User: A lone tryptophan stands out in a mostly helical site on this target, a DUF2513 domain-containing protein from an unclassified Exiguobacterium. The binder is a nanobody, and numbering runs sequentially along each chain.

Target: MRLNHDCVRDALLTLEEINTPFAPTRNFEIQEAPRMTPYSEEEILYTIQTLNSANFIDAKVLRFSGSGYDLIIDSITWDGHQFLDTIRDESVWSETKKRTSRFTSVGLQLISQVASGILVELIKGKI

Starting nanobody: DVQLVESGGGLVQPGGSLRLSCAYSGSTFFIYAVDWYRQAPGKERELVAGISWDPDNFADSTNYADSVKGRFTISRDSAKNTVYLQMNSLKPEDTAVYYCNAKKVRGRKEYDYWGQGTQVTVSS

A model of the two together, with the target as the first chain:
């Protein structure tokens, strides 16, 4: 399944708003969040799994009989907060998508590398 | 957050070669540049070579101080989180402690991290 990068950014922004140290964020909370409405259930689940595999969030998938499942999202990690801070700015995000648009599949490491490079350009006044 | 360890220094004769290594660990996902600096006794620390991510070309870009250009080569092995400085045709004036520096950004701030240094001595 192809990673939806807008879904990645929106999921982290949503978790920043709703996740607390007192209780994990559950599947219904992320799936039903206003920011997540453009994305399918499958896209959101894949996004959470990808963010967890990159160690940007700390999450588990609980599997039940049939096709039932839930998510236990404990936190955004240190690296996850740093990644979000890199892509949060709308002009950085727009430019990151523009420069990576020529590729059909782009992983989180390349997104981070491109976004970091754009931030450096902004700091130095090149754009 | 980020730790850097230099290695590969030593004593060599003029015209000899050394390869320095800078291994970086910790929160390394966001390092965009790694530079080598050197400091001779009584001198200020100076840039020797740098390697940085170029978002326009999707590739590393390199730069060198004029004094080492053509003799030194910087390279990165991303799988090992290591940057190398190949130093050829070494001269007595290359004698210094060599430091690795890693750079990352978070928001609109840049952060620098330094290693402990490795001694290079070029002497007959």
């Amino acid at each position: 399944m192809r990673l939806n990068h807008d879904c990645v950014r929106d999921a982290l922004l949503t978790l920043e708003e709703i996740n607390t140290p007192f209780a994990p964020t559950r599947n219904f909370e992320i799936q039903e969040a206003p920011r997540m409405t453009p994305y399918s259930e499958e896209e959101i689940l894949y996004t959470i799994q990808t963010l967890n595999s990159a160690n940007f969030i700390d999450a588990k998938v609980l599997r039940f009989s049939g096709s039932g499942y839930d998510l236990i999202i404990d936190s955004i990690t240190w690296d996850g907060h740093q990644f979000l801070d890199t892509i949060r700015d709308e002009s950085v995000w727009s430019e990151t998508k523009k420069r990576t648009s020529r590729f059909t599949s782009v992983g989180l490491q390349l997104i981070s590398q491109v976004a970091s490079g754009i931030l450096v350009e902004l700091i130095k006044g090149k754009i | 957050d980020v730790q850097l360890v230099e290695s590969g220094g030593g004593l060599v004769q003029p015209g000899g070669s050394l390869r320095l290594s800078c291994a970086y660990s910790g929160s390394t996902f966001f390092i965009y540049a790694v530079d080598w600096y050197r400091q001779a006794p009584g001198k200020e620390r100076e840039l020797v070579a740098g390697i940085s991510w170029d978002p326009d070309n999707f590739a590393d870009s390199t730069n060198y101080a004029d004094s080492v250009k053509g003799r030194f080569t910087i390279s990165r092995d991303s799988a090992k989180n290591t940057v190398y400085l190949q130093m050829n045709s070494l001269k007595p004036e290359d004698t210094a402690v060599y430091y690795c520096n890693a750079k990352k950004v978070r928001g609109r701030k840049e952060y620098d991290y330094w290693g402990q240094g490795t001694q290079v001595t070029v002497s007959s």

How do the two meet?

Expert: Every structure and outcome here is computed, and none of these binders has been made or measured. The target's tryptophan, W78, lies against R106 of the nanobody's CDR3, a loop that also forms salt bridges with target D85 and D89. CDR1 brings phenylalanines to target F56 and its neighbors, while CDR2 covers the area around target F103, L110 and V114.

User: What does W53M do in CDR2?

Expert: It outperforms the start in silico and becomes the best design so far. The tryptophan touches target L110 and Q113 and hydrogen bonds to the Q113 backbone. Methionine gives up that bond but keeps both neighbors and adds V114, so a flexible chain may follow this helix better than a rigid ring. Elsewhere, binder D56 gains a backbone hydrogen bond to target R102, and binder E110 meets target I123.

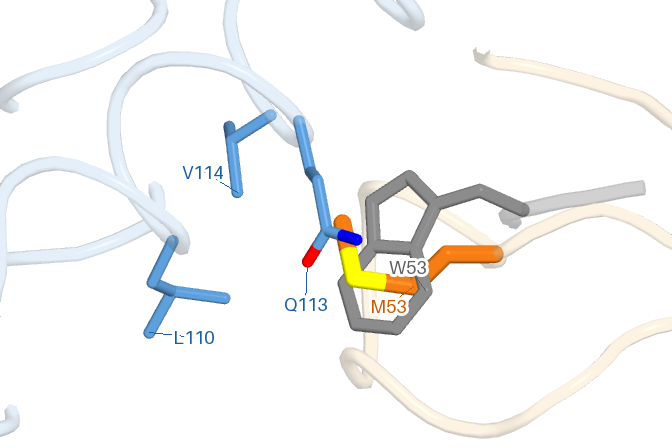
W53M beside target L110, Q113 and V114, with the old side chain gray, the new one orange and target residues blue. These views use one predicted model apiece and draw its polar contacts as dashes; the description keeps to bonds found in a majority of the models.

User: With M53 in place, what about F58D, also in CDR2?

Expert: This design is expected to be a much weaker binder, so F58 stays. The ring rests against target T100, F103, L110 and V114, whereas the aspartate version cannot be placed with confidence. A charge is probably costly to bury in so greasy a patch.

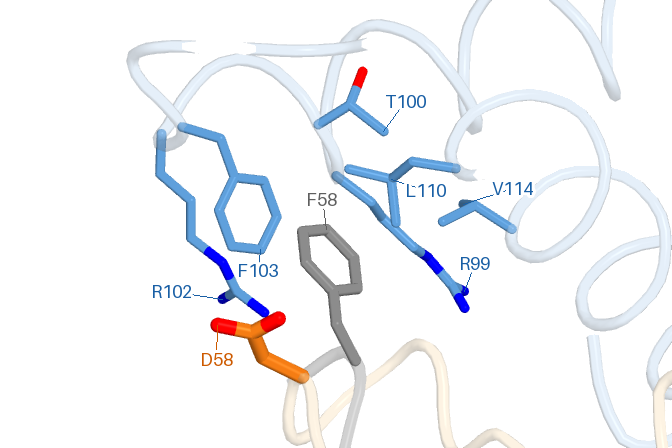
F58D with target T100, F103, L110 and V114.

User: And V105L in CDR3?

Expert: It ranks lower and is dropped. Valine sits against target S116, L119 and V120; leucine leaves S116 and reaches I123. Binder R108 also meets I123, but binder E110 loses it, and R106 nestles less closely against target D85. The longer side chain seems to unsettle the loop.

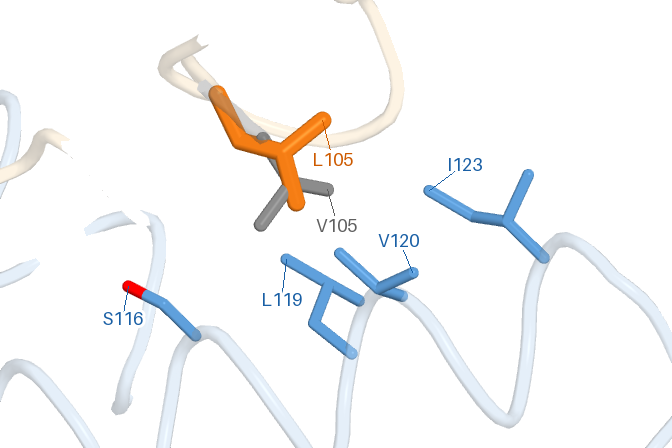
V105L with target S116, L119, V120 and I123.

User: How does P55M fare in CDR2?

Expert: The substitution is predicted to be helpful, and it joins M53 in the best design so far. Proline and methionine both touch target V114 and G117. Binder D56 loses its salt bridge to target R99 but also escapes the like charge of E121, while M53 slips off target L110. Removing proline may let the loop relax, though these mixed changes do not settle the cause.

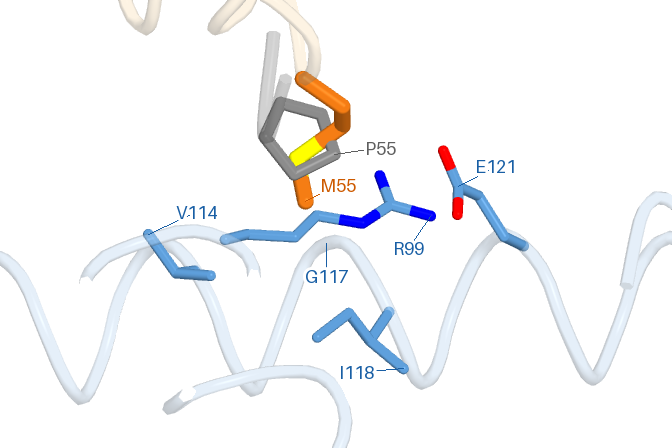
P55M with target R99, V114, G117 and E121.

User: What happens with F30L in CDR1?

Expert: It is predicted to be harmless, but with no gain F30 is retained. Phenylalanine contacts target D79, Q82 and F83; leucine keeps Q82 and trades the others for T86 and S112. Binder F29 picks up F83, which may compensate.

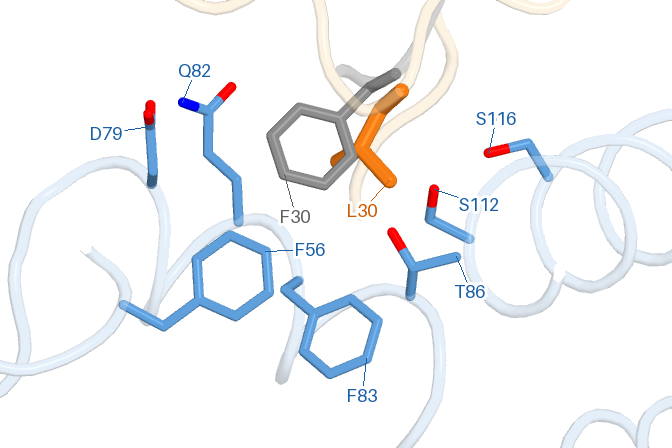
F30L with target D79, Q82, F83, T86 and S112.

User: Back in CDR2, what about F58W?

Expert: It underperforms badly in silico and is set aside. Phenylalanine now lies among target R99, T100, F103, L110 and V114, but tryptophan yields no reliable pose. The double ring may be too bulky for that space.

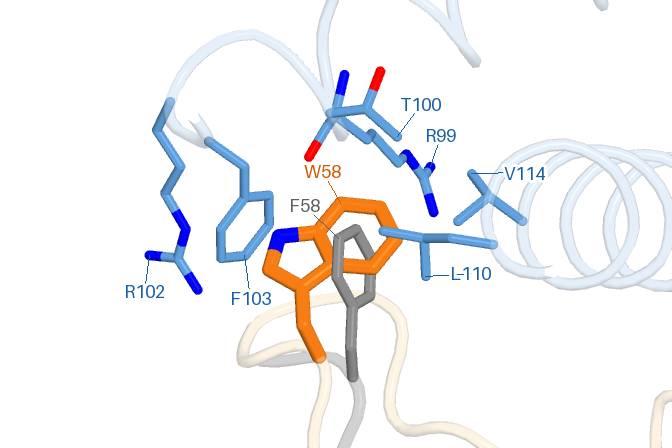
F58W with target R99, T100, F103, L110 and V114.

User: And F58L?

Expert: It ranks about level, so F58 remains. Leucine holds only target F103 and V114 of the ring's partners, while binder M55 gains a backbone hydrogen bond to target R99 and a contact with E121. The position appears to need a medium-sized hydrophobe, aromatic or otherwise.

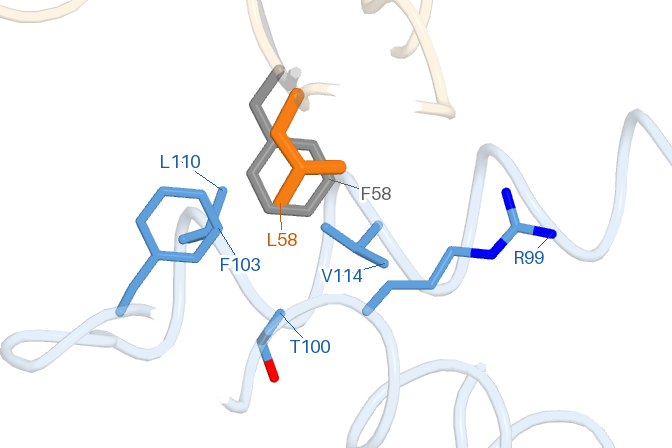
F58L with target R99, T100, F103, L110 and V114.

User: What does V105Y do?

Expert: It is predicted to be very harmful, and valine stays. Tyrosine keeps target V120 and adds I123 and a backbone hydrogen bond to Q82, but abandons S116 and L119. Binder F29 also loses target L108, and binder R108 loses L122. Both larger residues at 105 leave S116, suggesting that a compact one sits better against this helix.

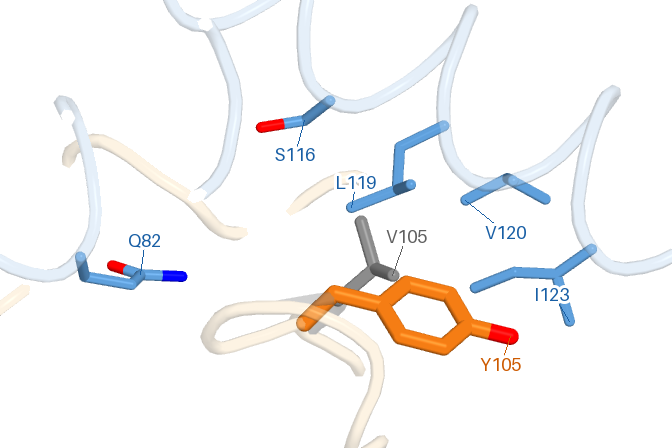
V105Y with target Q82, S116, L119, V120 and I123.

User: How about Y32N in CDR1?

Expert: The design is expected to be a weaker binder and is not kept. Either residue touches target V120, but with asparagine, binder V105 loses target S116, R106 loses its salt bridge to D85, and R108 loses L122. Although R106 gains target W78, the pattern suggests that the tyrosine helps position CDR3.

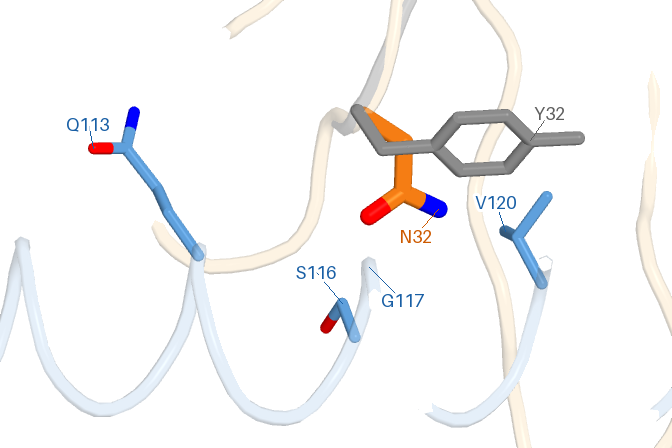
Y32N with target Q113, S116, G117 and V120.

User: What comes of F30Y?

Expert: It ranks far lower, leaving F30 in place. Tyrosine retains target D79, Q82 and F83, adds S112, and hydrogen bonds to the backbone of D79 and F83. Those apparent gains do not explain the result. Since leucine is tolerated, one possibility is that the hydroxyl crowds a spot suited to nonpolar groups.

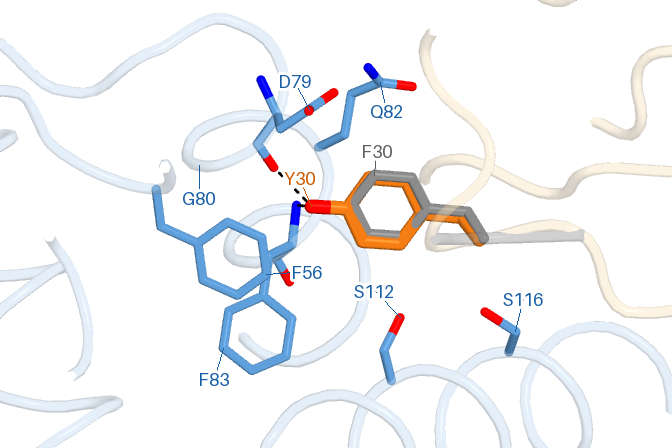
F30Y with target D79, Q82, F83 and S112.

User: And M53L?

Expert: Leucine underperforms methionine in silico, so M53 is kept. It still touches target Q113 but loses V114, despite new contacts elsewhere from binder F30 to target F56 and from R106 to W78. The original tryptophan also misses V114, so methionine's unbranched reach may be its advantage.

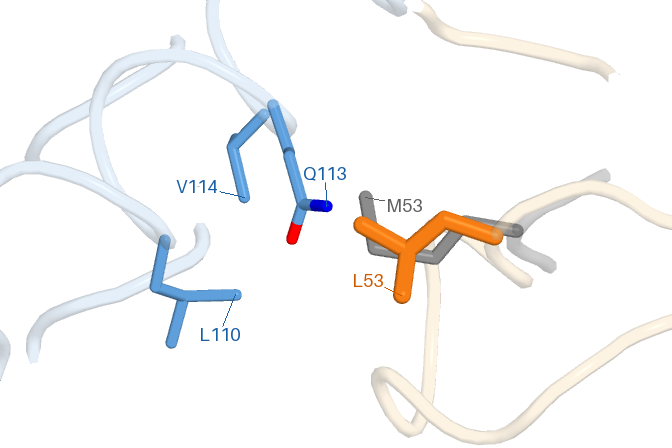
M53L with target L110, Q113 and V114.

User: What about D56W in the binder's CDR2?

Expert: This is expected to be a far weaker binder and is discarded. The aspartate residue makes just a backbone hydrogen bond to target R102, and with tryptophan no dependable complex emerges. A small acidic residue may suit the loop's shape or the nearby target arginines.

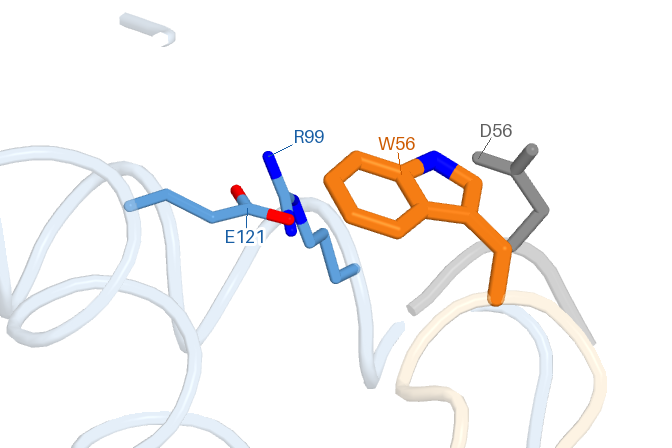
D56W with target R99 and E121.

User: And D56L?

Expert: It ranks much lower too, so aspartate stays. Leucine trades the bond to target R102 for contacts with R99, V114, G117, I118 and E121, but the pose shifts. Binder D54 comes near the like-charged target E121, and F29 loses target L108 and S112, including a backbone hydrogen bond. The local gain seems to come at CDR1's expense.

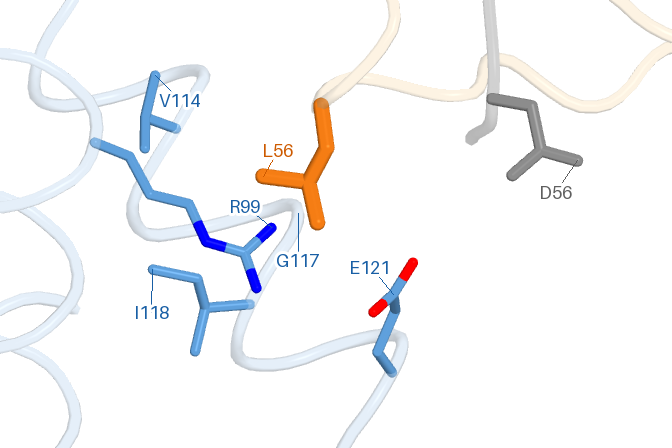
D56L, with the old binder laid onto the new pose, beside target R99, V114, G117, I118 and E121.

User: How does K104W do in CDR3?

Expert: It is predicted to be severely harmful, and lysine is retained. K104 hydrogen bonds to target Q82, while the tryptophan design has no trustworthy placement. Losing the flexible donor, adding bulk, or both could be responsible.

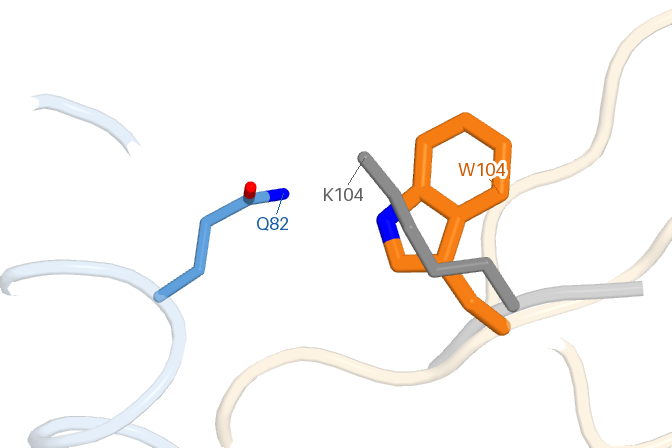
K104W with target Q82.

User: What about F29W in CDR1?

Expert: It is expected to be a stronger binder, and W29 joins M53 and M55 in the best design so far. Like phenylalanine, tryptophan contacts target F56, L108 and Q109 and keeps the backbone hydrogen bond to S112. It swaps packing against S112 for A54, so the broader ring probably covers more of this hydrophobic patch.

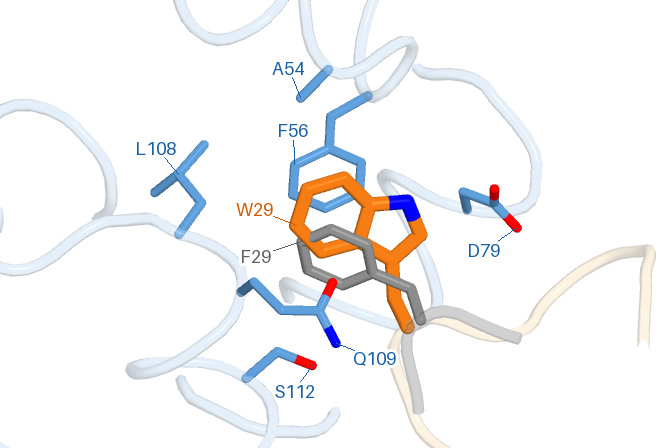
F29W with target A54, F56, L108, Q109 and S112.

User: With W29 present, what does D56W do?

Expert: It again underperforms heavily in silico and is not adopted. Aspartate only grazes target R102 here; tryptophan leans on R99, while binder M53 loses target V114. Every hydrophobic replacement at 56 fares poorly, so the aspartate may matter more for loop arrangement than for direct contact.

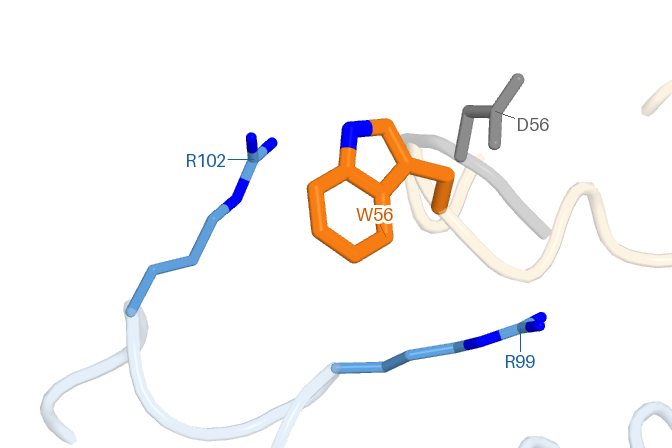
D56W with target R99 and R102.

User: And its neighbor, N57Y?

Expert: That design ranks far lower, so N57 stays. Both residues merely brush target R102. Binder M55 and D56 engage target R99, the latter through a salt bridge, and F58 reaches R102, but M53 loses V114. These shifts hardly account for so large a drop; asparagine may support the loop's turn.

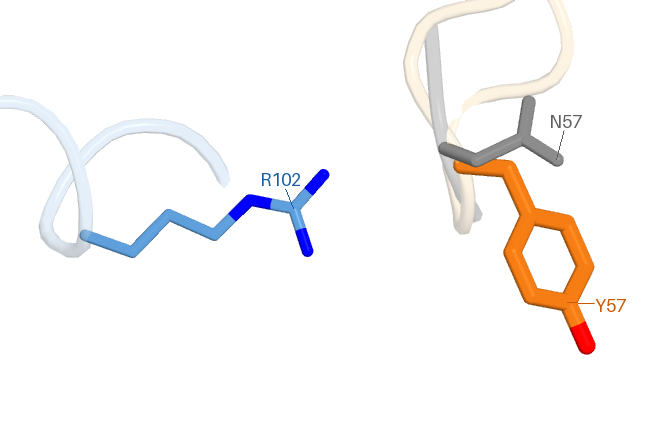
N57Y with target R102.

User: What does W29L do?

Expert: It is predicted to be harmful, and tryptophan is kept. Leucine touches target F56, Q109 and S112 but loses A54, L108 and the backbone hydrogen bond to S112. It seems too small to span the patch.

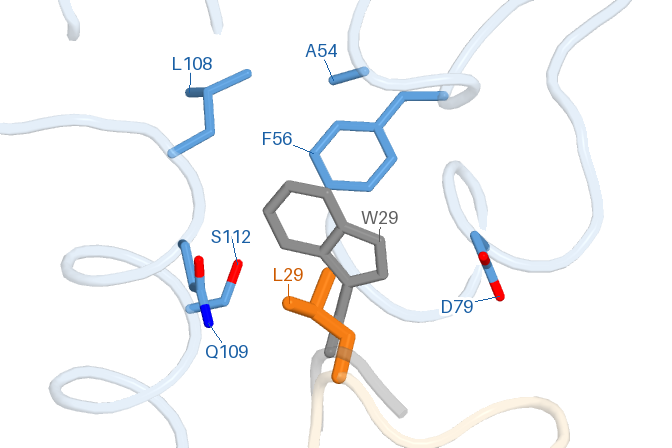
W29L with target A54, F56, L108, Q109 and S112.

User: Which design comes out best overall?

Expert: The one carrying F29W, W53M and P55M. It ranks far higher than the start, though its predicted interface is only moderately confident.

Its sequence: DVQLVESGGGLVQPGGSLRLSCAYSGSTWFIYAVDWYRQAPGKERELVAGISMDMDNFADSTNYADSVKGRFTISRDSAKNTVYLQMNSLKPEDTAVYYCNAKKVRGRKEYDYWGQGTQVTVSS

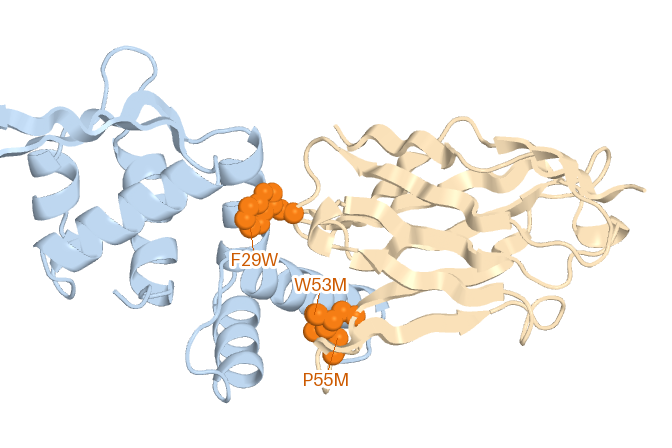
The whole final complex, target pale blue and nanobody pale orange, with side chains that differ from the start as orange spheres.

User: What does this target want from a binder?

Expert: The predictions favor hydrophobic side chains sized to each patch. In CDR1, that means a broad aromatic at 29 against target A54, F56 and L108, phenylalanine or leucine at 30 near Q82 and F83, and tyrosine at 32 beside V120. In CDR2, they favor methionines at 53 and 55 along target Q113, V114 and G117, and phenylalanine or leucine at 58 against F103 and V114. In CDR3, compact V105 suits target S116, L119 and V120.

Polar contacts complete the modelled interface: binder K104 hydrogen bonds to target Q82, and R106 and R108 pair with target D85 and D89, although no substitution probes those arginines.

The predictions argue against aspartate or tryptophan at binder position 58, tyrosine at 30, larger residues at 105, tryptophan at 104, and leucine at 29 or 53. They also favor leaving binder D56 and N57 small and polar, since bulkier hydrophobic residues there rank far lower even when they add contacts.